# Substitutions in a minibinder against a PadR-domain protein

The binder covers a surface of helices and loops on a PadR N-terminal domain-containing transcription regulator from Euryarchaeota. One part of this surface offers leucines, a tryptophan and exposed backbone. Another is a helical face that mixes phenylalanines with arginines and leads into a glutamate-bearing loop.

Target sequence: MAGLWKFVSIDGKEIRLLTLFILHSLNEKPRSGYDLLKSMSERTGGGWTPSKGTIYPLLKQLEQEGLIQVSSIGKRSKTIYEITPQGKKLLYNIRKVRKESRKKFCKFRDLFLEMFGEEKTMFNELTFKIERITEEIPVEKEEQAVKVLKKCISNLKNLE

The starting design is a 68-residue minibinder with three helices: DDDEGFRAFLVERYSRAFERALRRYSEAKRAGSRRAYGYAKSAFNALEPIFFLNEEVGLRAFRRLAAQ

In silico complex, binder last:
Amino acid sequence: MAGLWKFVSIDGKEIRLLTLFILHSLNEKPRSGYDLLKSMSERTGGGWTPSKGTIYPLLKQLEQEGLIQVSSIGKRSKTIYEITPQGKKLLYNIRKVRKESRKKFCKFRDLFLEMFGEEKTMFNELTFKIERITEEIPVEKEEQAVKVLKKCISNLKNLE
Amino acid sequence: DDDEGFRAFLVERYSRAFERALRRYSEAKRAGSRRAYGYAKSAFNALEPIFFLNEEVGLRAFRRLAAQ
């Protein structure tokens, strides 16, 4: 199983995990370098955060590459960054490649479970099918989907 | 290197999730529970990010799952 360990741009260059975090975070909203450090600390529960000597040079590099740009200058002359269309395209392509890689892994998983005698039940099949269907529900129908899911959960709880 | 540190942090977090799922699978399998398949699938699902971040660690974890 070769090649599972890489994040690669369209041009084949390996992309740092920290770059993916920055692009993902800026895709949510504009942020300063301080906000990115704070967000990383919060999301890792204080378990890990990059040094200032790593993140600020990386932000400048990503700006020079056209993946992010200055959105505004905030209080105390803080630079506020935002993702560019080029940065969004890169993030989208990486997510697409990862989704395809995950599909291949899931097929391998299913083949392994078949070969080694683990019997798939209708119960397990239905729960994964529900997950797939809900991922494709349009945003404008989410409230209807929530009602369906709540009723399903209520009925299942009656079986406890 | 900070990127290596981030990678190692993520591998450790996903490995904890794998260990929890593997324990449930092992217990269900010993008990003859029909839930064993679902727990095995959950353990396998936890492997995917580990393989993606560190293939060697992922392979070792996979061997442990297969040995059940």

All structures here are computed rather than measured, as is every judgment that a substitution strengthens, weakens or preserves binding. Each variant is made from the best design so far, called the parent, and compared with it.

## F44L

Phe44, on binder helix 2, rests against target Phe108, Arg109 and Phe112. With leucine here, the binder should hold the target about as avidly as the parent. Leu44 keeps Arg109 and Phe112 and trades Phe108 for Leu113, which suggests that an aliphatic side chain can stand in for the ring. Phe44 stays.

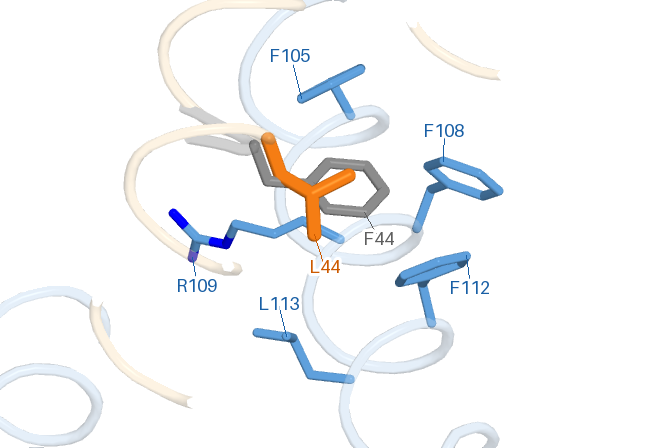
F44L beside target Phe108, Arg109, Phe112 and Leu113, with the old side chain gray, the new one orange and target residues blue. Each close-up shows one of several predicted models, with close polar atoms joined by dashes; the text goes by what most predictions agree on, which may be fewer bonds.

## E48H

Glu48, a turn further along binder helix 2, forms salt bridges with target Arg98 and Arg102 and lies against Arg102 and Phe105. When histidine is modeled, the stability of the complex is essentially unaffected.

His48 loses the salt bridges but keeps the packing. The pose shifts: binder Tyr25 and Lys29 give up their polar bonds to target Glu118, while binder Tyr25 and Tyr37 reach target Phe116. The new packing may offset the lost bonds. Glu48 is retained.

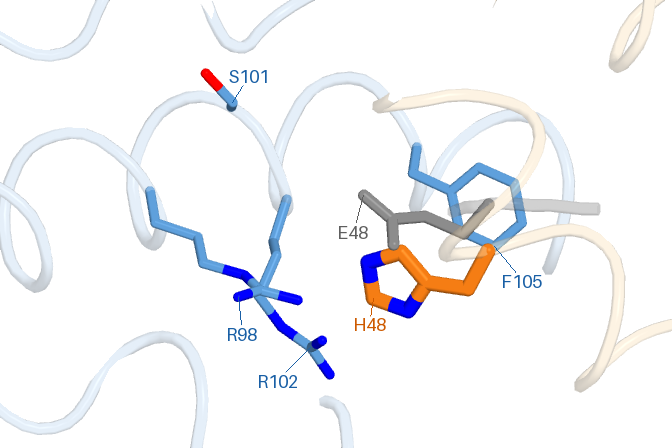
E48H with target Arg98, Arg102 and Phe105.

## Y37N

Binder Tyr37, early in helix 2, spreads across target Leu113, Asn124 and the loop from Glu118 to Lys120. Given asparagine, binding is expected to be about unaltered. Asn37 only grazes this region, so the broad contact of the ring appears dispensable. The parent is unchanged.

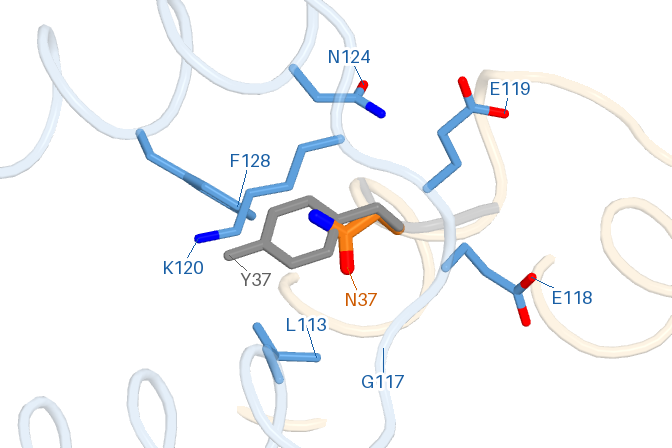
Y37N with target Leu113, Glu118, Lys120 and Asn124.

## R7I

Arg7, on binder helix 1, leans on target Leu17. Relative to the parent, the isoleucine variant probably binds about the same. Ile7 scarcely reaches Leu17, implying that packing from this position contributes little. Arg7 remains.

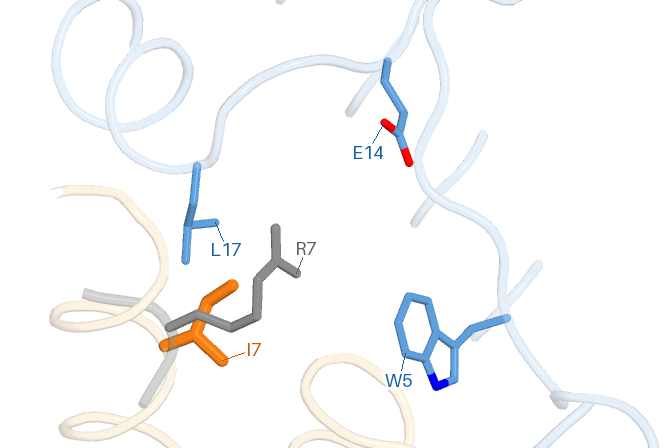
R7I with target Trp5, Glu14 and Leu17.

## F62V

Phe62, on binder helix 3, meets target Phe108 and Phe112. With valine in its place, the binder is predicted to bind much as before. Val62 just brushes Phe112, and binder Glu48 stops packing against target Arg102. The ring seems to be an optional part of this aromatic cluster, though the parent keeps it.

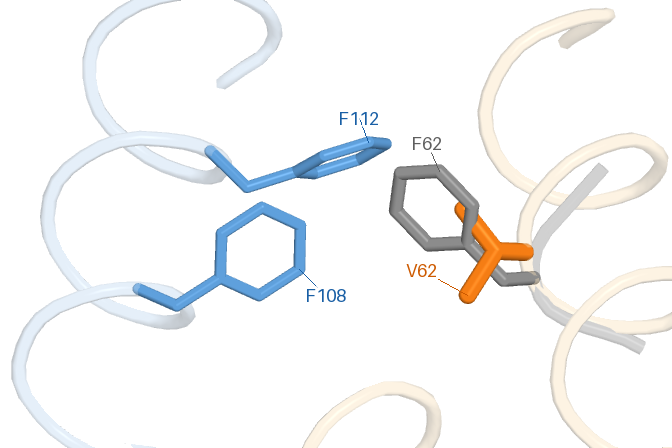
F62V with target Phe108 and Phe112.

## K41M

Lys41, on binder helix 2, lies along target Arg109, Leu113 and Phe128, pairing with Asp110 while sitting near the positive charge of Arg109. The methionine variant is computed to associate about as readily as the parent.

Met41 preserves the packing, and binder Asp2 gains contact with target Pro50. Removing the charge removes both an attraction and a repulsion, which may roughly cancel. The substitution is not carried forward.

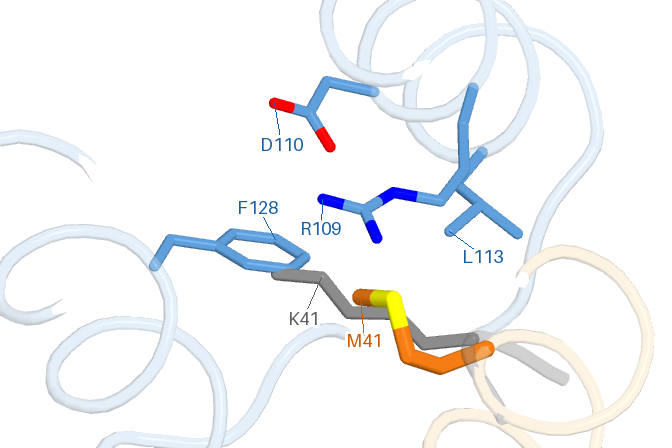
K41M with target Arg109, Asp110, Leu113 and Phe128.

## N45T

Asn45, in the middle of binder helix 2, hydrogen-bonds to target Arg109. The binder with threonine should bind more avidly than the parent.

Thr45 bonds to the same arginine, so the contacts do not explain the gain. One possibility is that its less flexible side chain gives up less freedom in making the bond. This variant becomes the parent.

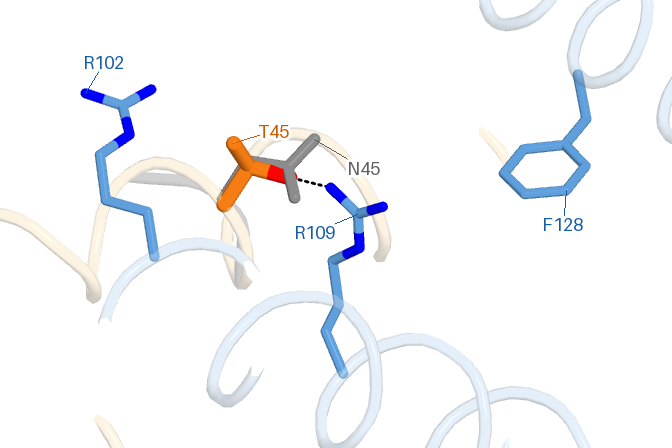
N45T with target Arg102, Arg109 and Phe128.

## Y37K

In the new parent, binder Tyr37 contacts target Leu113, Glu118, Lys120 and Asn124. When lysine is modeled, the complex is greatly destabilized.

No reliable arrangement of the two chains emerges, so the contacts of Lys37 are unknown. Since asparagine is tolerated, loss of the ring alone is an unlikely cause. A positive charge may be unwelcome near target Lys120 and the nonpolar Leu113, despite the neighboring glutamates. Tyr37 stays.

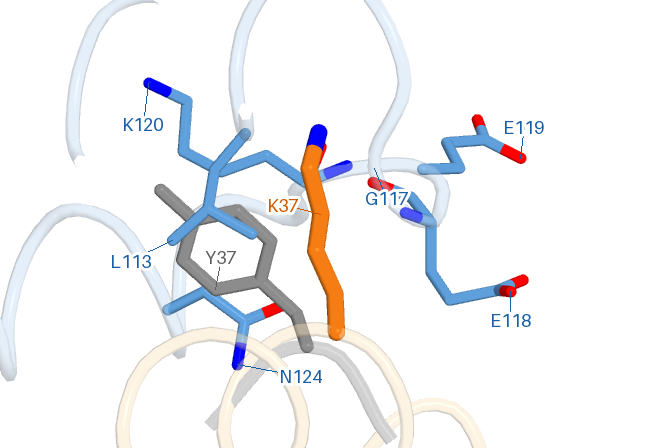
Y37K laid onto the parent's pose, with target Leu113, Glu118, Lys120 and Asn124.

## E48V

Binder Glu48 now pairs with target Arg98 and rests on Arg102 and Phe105. Given valine, the expected binding is sharply diminished.

The binder cannot be placed with confidence, leaving no new contacts to inspect. Histidine's tolerance argues that lost charge is not the whole explanation. Valine is short, nonpolar and branched close to the backbone, probably a poor match for a helical site facing arginines. It is discarded.

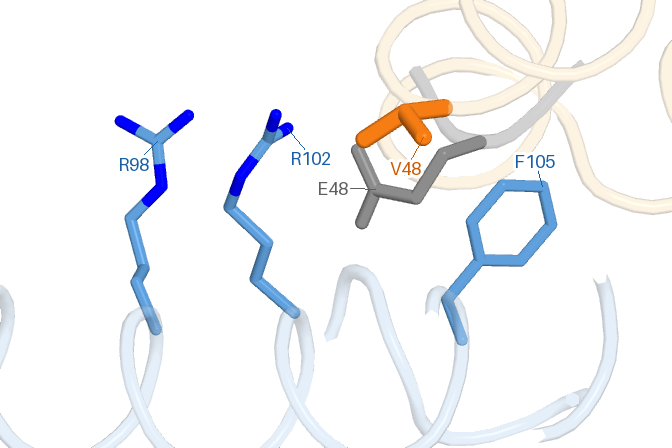
E48V with target Arg98, Arg102 and Phe105.

## D3E

Asp3, at the start of binder helix 1, sits against target Arg16 and Leu17 and hydrogen-bonds to the backbone of Leu17 and Leu18. Relative to the parent, the glutamate variant is predicted to bind better.

Glu3 keeps those contacts and adds a salt bridge to Arg16, although binder Arg13 loses its bond to the backbone of target Thr44. The extra methylene plausibly lets the carboxylate reach the arginine while still serving the backbone. D3E joins N45T in the parent.

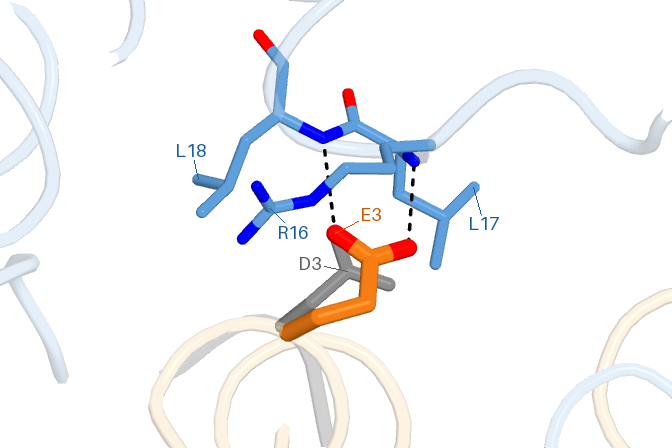
D3E with target Arg16, Leu17 and Leu18.

## E3Q

Binder Glu3 engages both target Arg16 and the backbone of Leu17 and Leu18. Once glutamine replaces it, the binder is expected to hold the target more loosely.

Gln3 touches Arg16 and Leu18 but makes neither the salt bridge nor the backbone bonds. The return of the bond from binder Arg13 to target Thr44 does not compensate. Because glutamine and glutamate are nearly the same size, the carboxylate is probably what matters. Glu3 is kept.

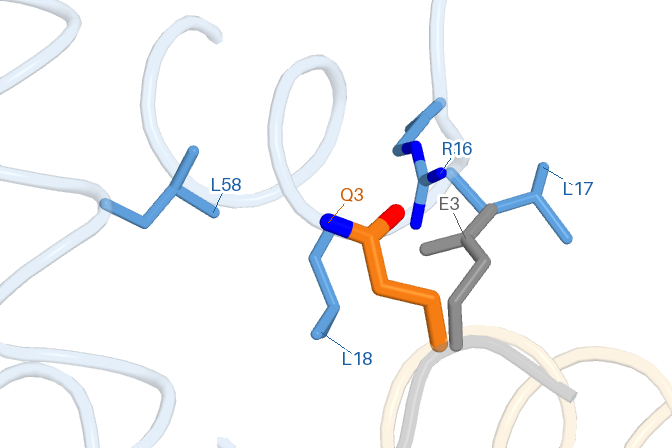
E3Q with target Arg16, Leu17 and Leu18.

## F44E

In this parent, binder Phe44 nestles among target Phe105, Phe108, Arg109 and Phe112. The binder with glutamate should bind far less avidly.

The prediction yields no trustworthy pose. Burying a carboxylate among aromatic rings likely costs more than pairing with Arg109 could repay. Together with the tolerated leucine, this points to a need for hydrophobic bulk. Phe44 remains.

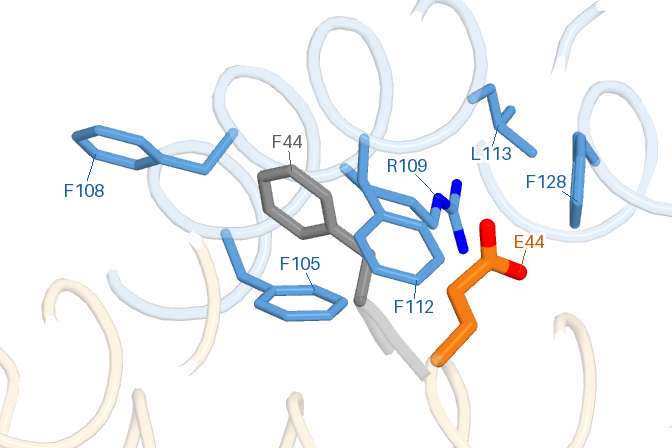
F44E with target Phe105, Phe108, Arg109 and Phe112.

## E48S

Binder Glu48 still bridges to target Arg98 and packs against Arg102 and Phe105. When serine is modeled, the complex is destabilized.

Ser48 retains only Phe105. The pose shifts, and binder Tyr25 and Lys29 lose their polar bonds to target Glu118. Histidine causes similar changes without a penalty but still reaches Arg102. Across histidine, valine and serine, the likely requirement is a polar side chain long enough to lie against that arginine. The parent keeps Glu48.

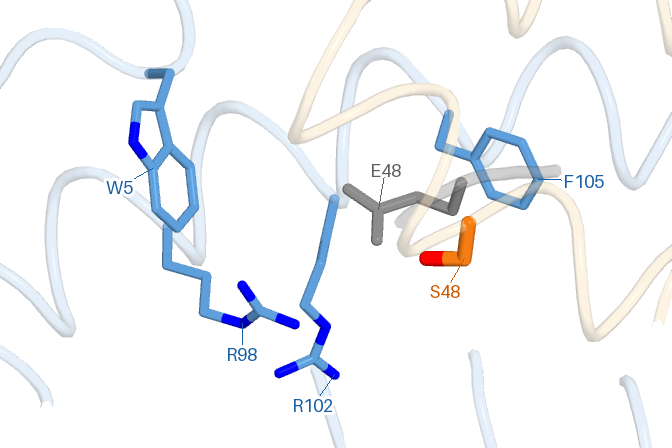
E48S with target Arg98, Arg102 and Phe105.

## E56D

Glu56, on binder helix 3, has no consistent contact with the target. Given aspartate, predicted binding is essentially unaltered. Asp56 also finds no lasting partner, as befits a conservative change away from the interface. It is not adopted.

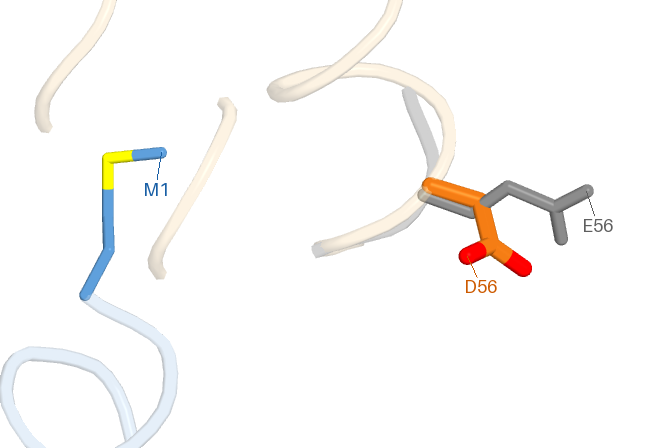
E56D with target Met1.

## F6L

Phe6, on binder helix 1, fits against target Leu17, Leu18 and Trp48. Relative to the parent, the leucine variant is expected to bind about the same.

Leu6 holds on to Leu17 and Trp48, while binder Asp2 exchanges its packing against Trp48 for a backbone hydrogen bond. A smaller hydrophobic residue apparently covers enough of this patch. Phe6 stays.

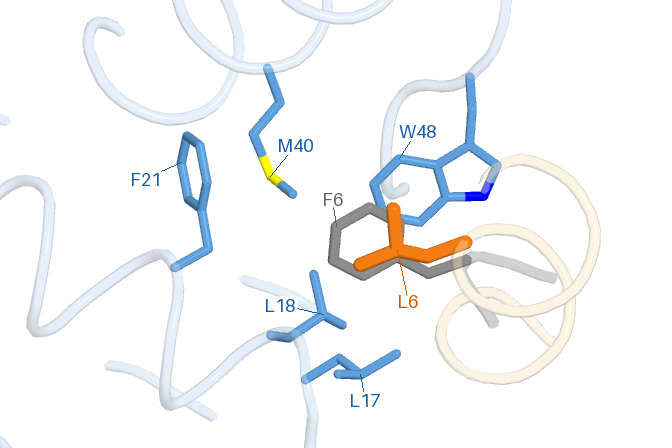
F6L with target Leu17, Leu18 and Trp48.

## A40Q

Ala40, on binder helix 2, makes only glancing contact with target Leu113. Once glutamine is introduced, the binder is predicted to grip the target more tightly.

Gln40 extends across target Leu113, Gly117 and Glu118 and hydrogen-bonds to the Glu118 backbone. Elsewhere, binder Phe44 gains target Leu113, binder Arg13 regains the backbone of target Thr44, and binder Phe51 leaves target Trp5. The longer side chain probably fills unused space and fastens the loop through its amide. A40Q is carried forward.

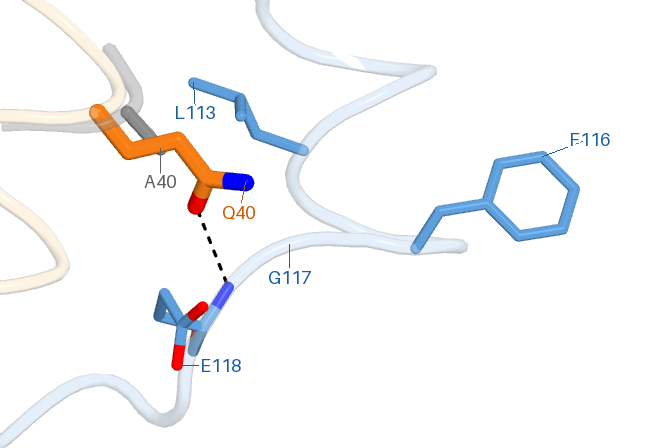
A40Q with target Leu113, Gly117 and Glu118.

## L59A

Leu59, on binder helix 3, makes no sustained contact with the target. The alanine variant is computed to associate about as readily as the parent. Ala59 likewise stays out of the interface, and the loss of packing between binder Lys29 and target Glu118 appears to cost little. Leu59 is retained.

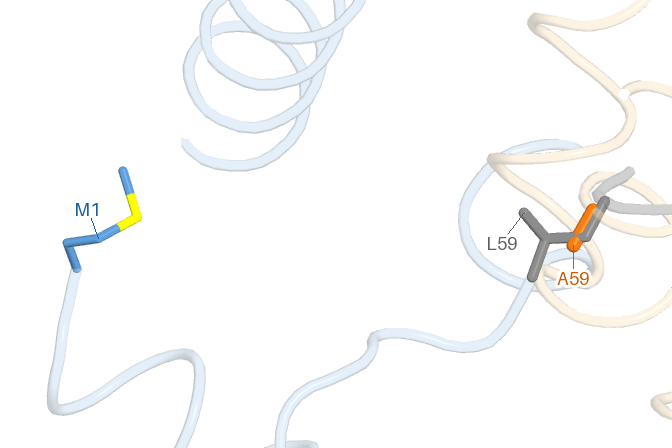
L59A with target Met1.

## D3E/A40Q/N45T

The best design overall carries D3E/A40Q/N45T. It is predicted to bind far better than the starting design, and its interface is modeled with confidence.

Final sequence: DDEEGFRAFLVERYSRAFERALRRYSEAKRAGSRRAYGYQKSAFTALEPIFFLNEEVGLRAFRRLAAQ

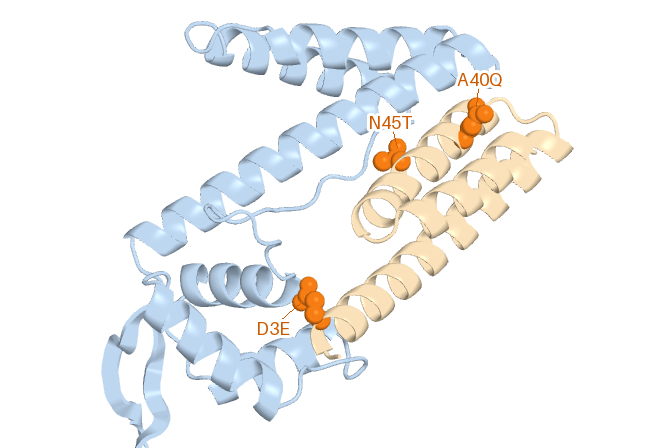
The whole final complex, with the target pale blue, the binder pale orange and the D3E/A40Q/N45T side chains as orange spheres.

## What this target wants from a binder

The predictions favor an interface carried by binder helices 1 and 2. On helix 1, position 3 does best with a carboxylate facing the backbone of target Leu17 and Leu18. Glutamate is preferred to aspartate, although its salt bridge to target Arg16 does not persist in the final model. Position 6 accepts phenylalanine or leucine against target Leu17 and Trp48.

On helix 2, the favored residues are glutamine at 40 to reach the backbone of target Glu118, phenylalanine or leucine at 44 against target Phe112, and threonine at 45 beside target Arg109. Position 48 suits a polar residue with reach, glutamate or histidine, against target Arg102 and Phe105.

Binder positions 7, 41, 56, 59 and 62 each tolerate the one substitution tried, with no clear gain. The predictions argue against glutamine at 3 and serine at 48, and most strongly against lysine at 37, glutamate at 44 and valine at 48.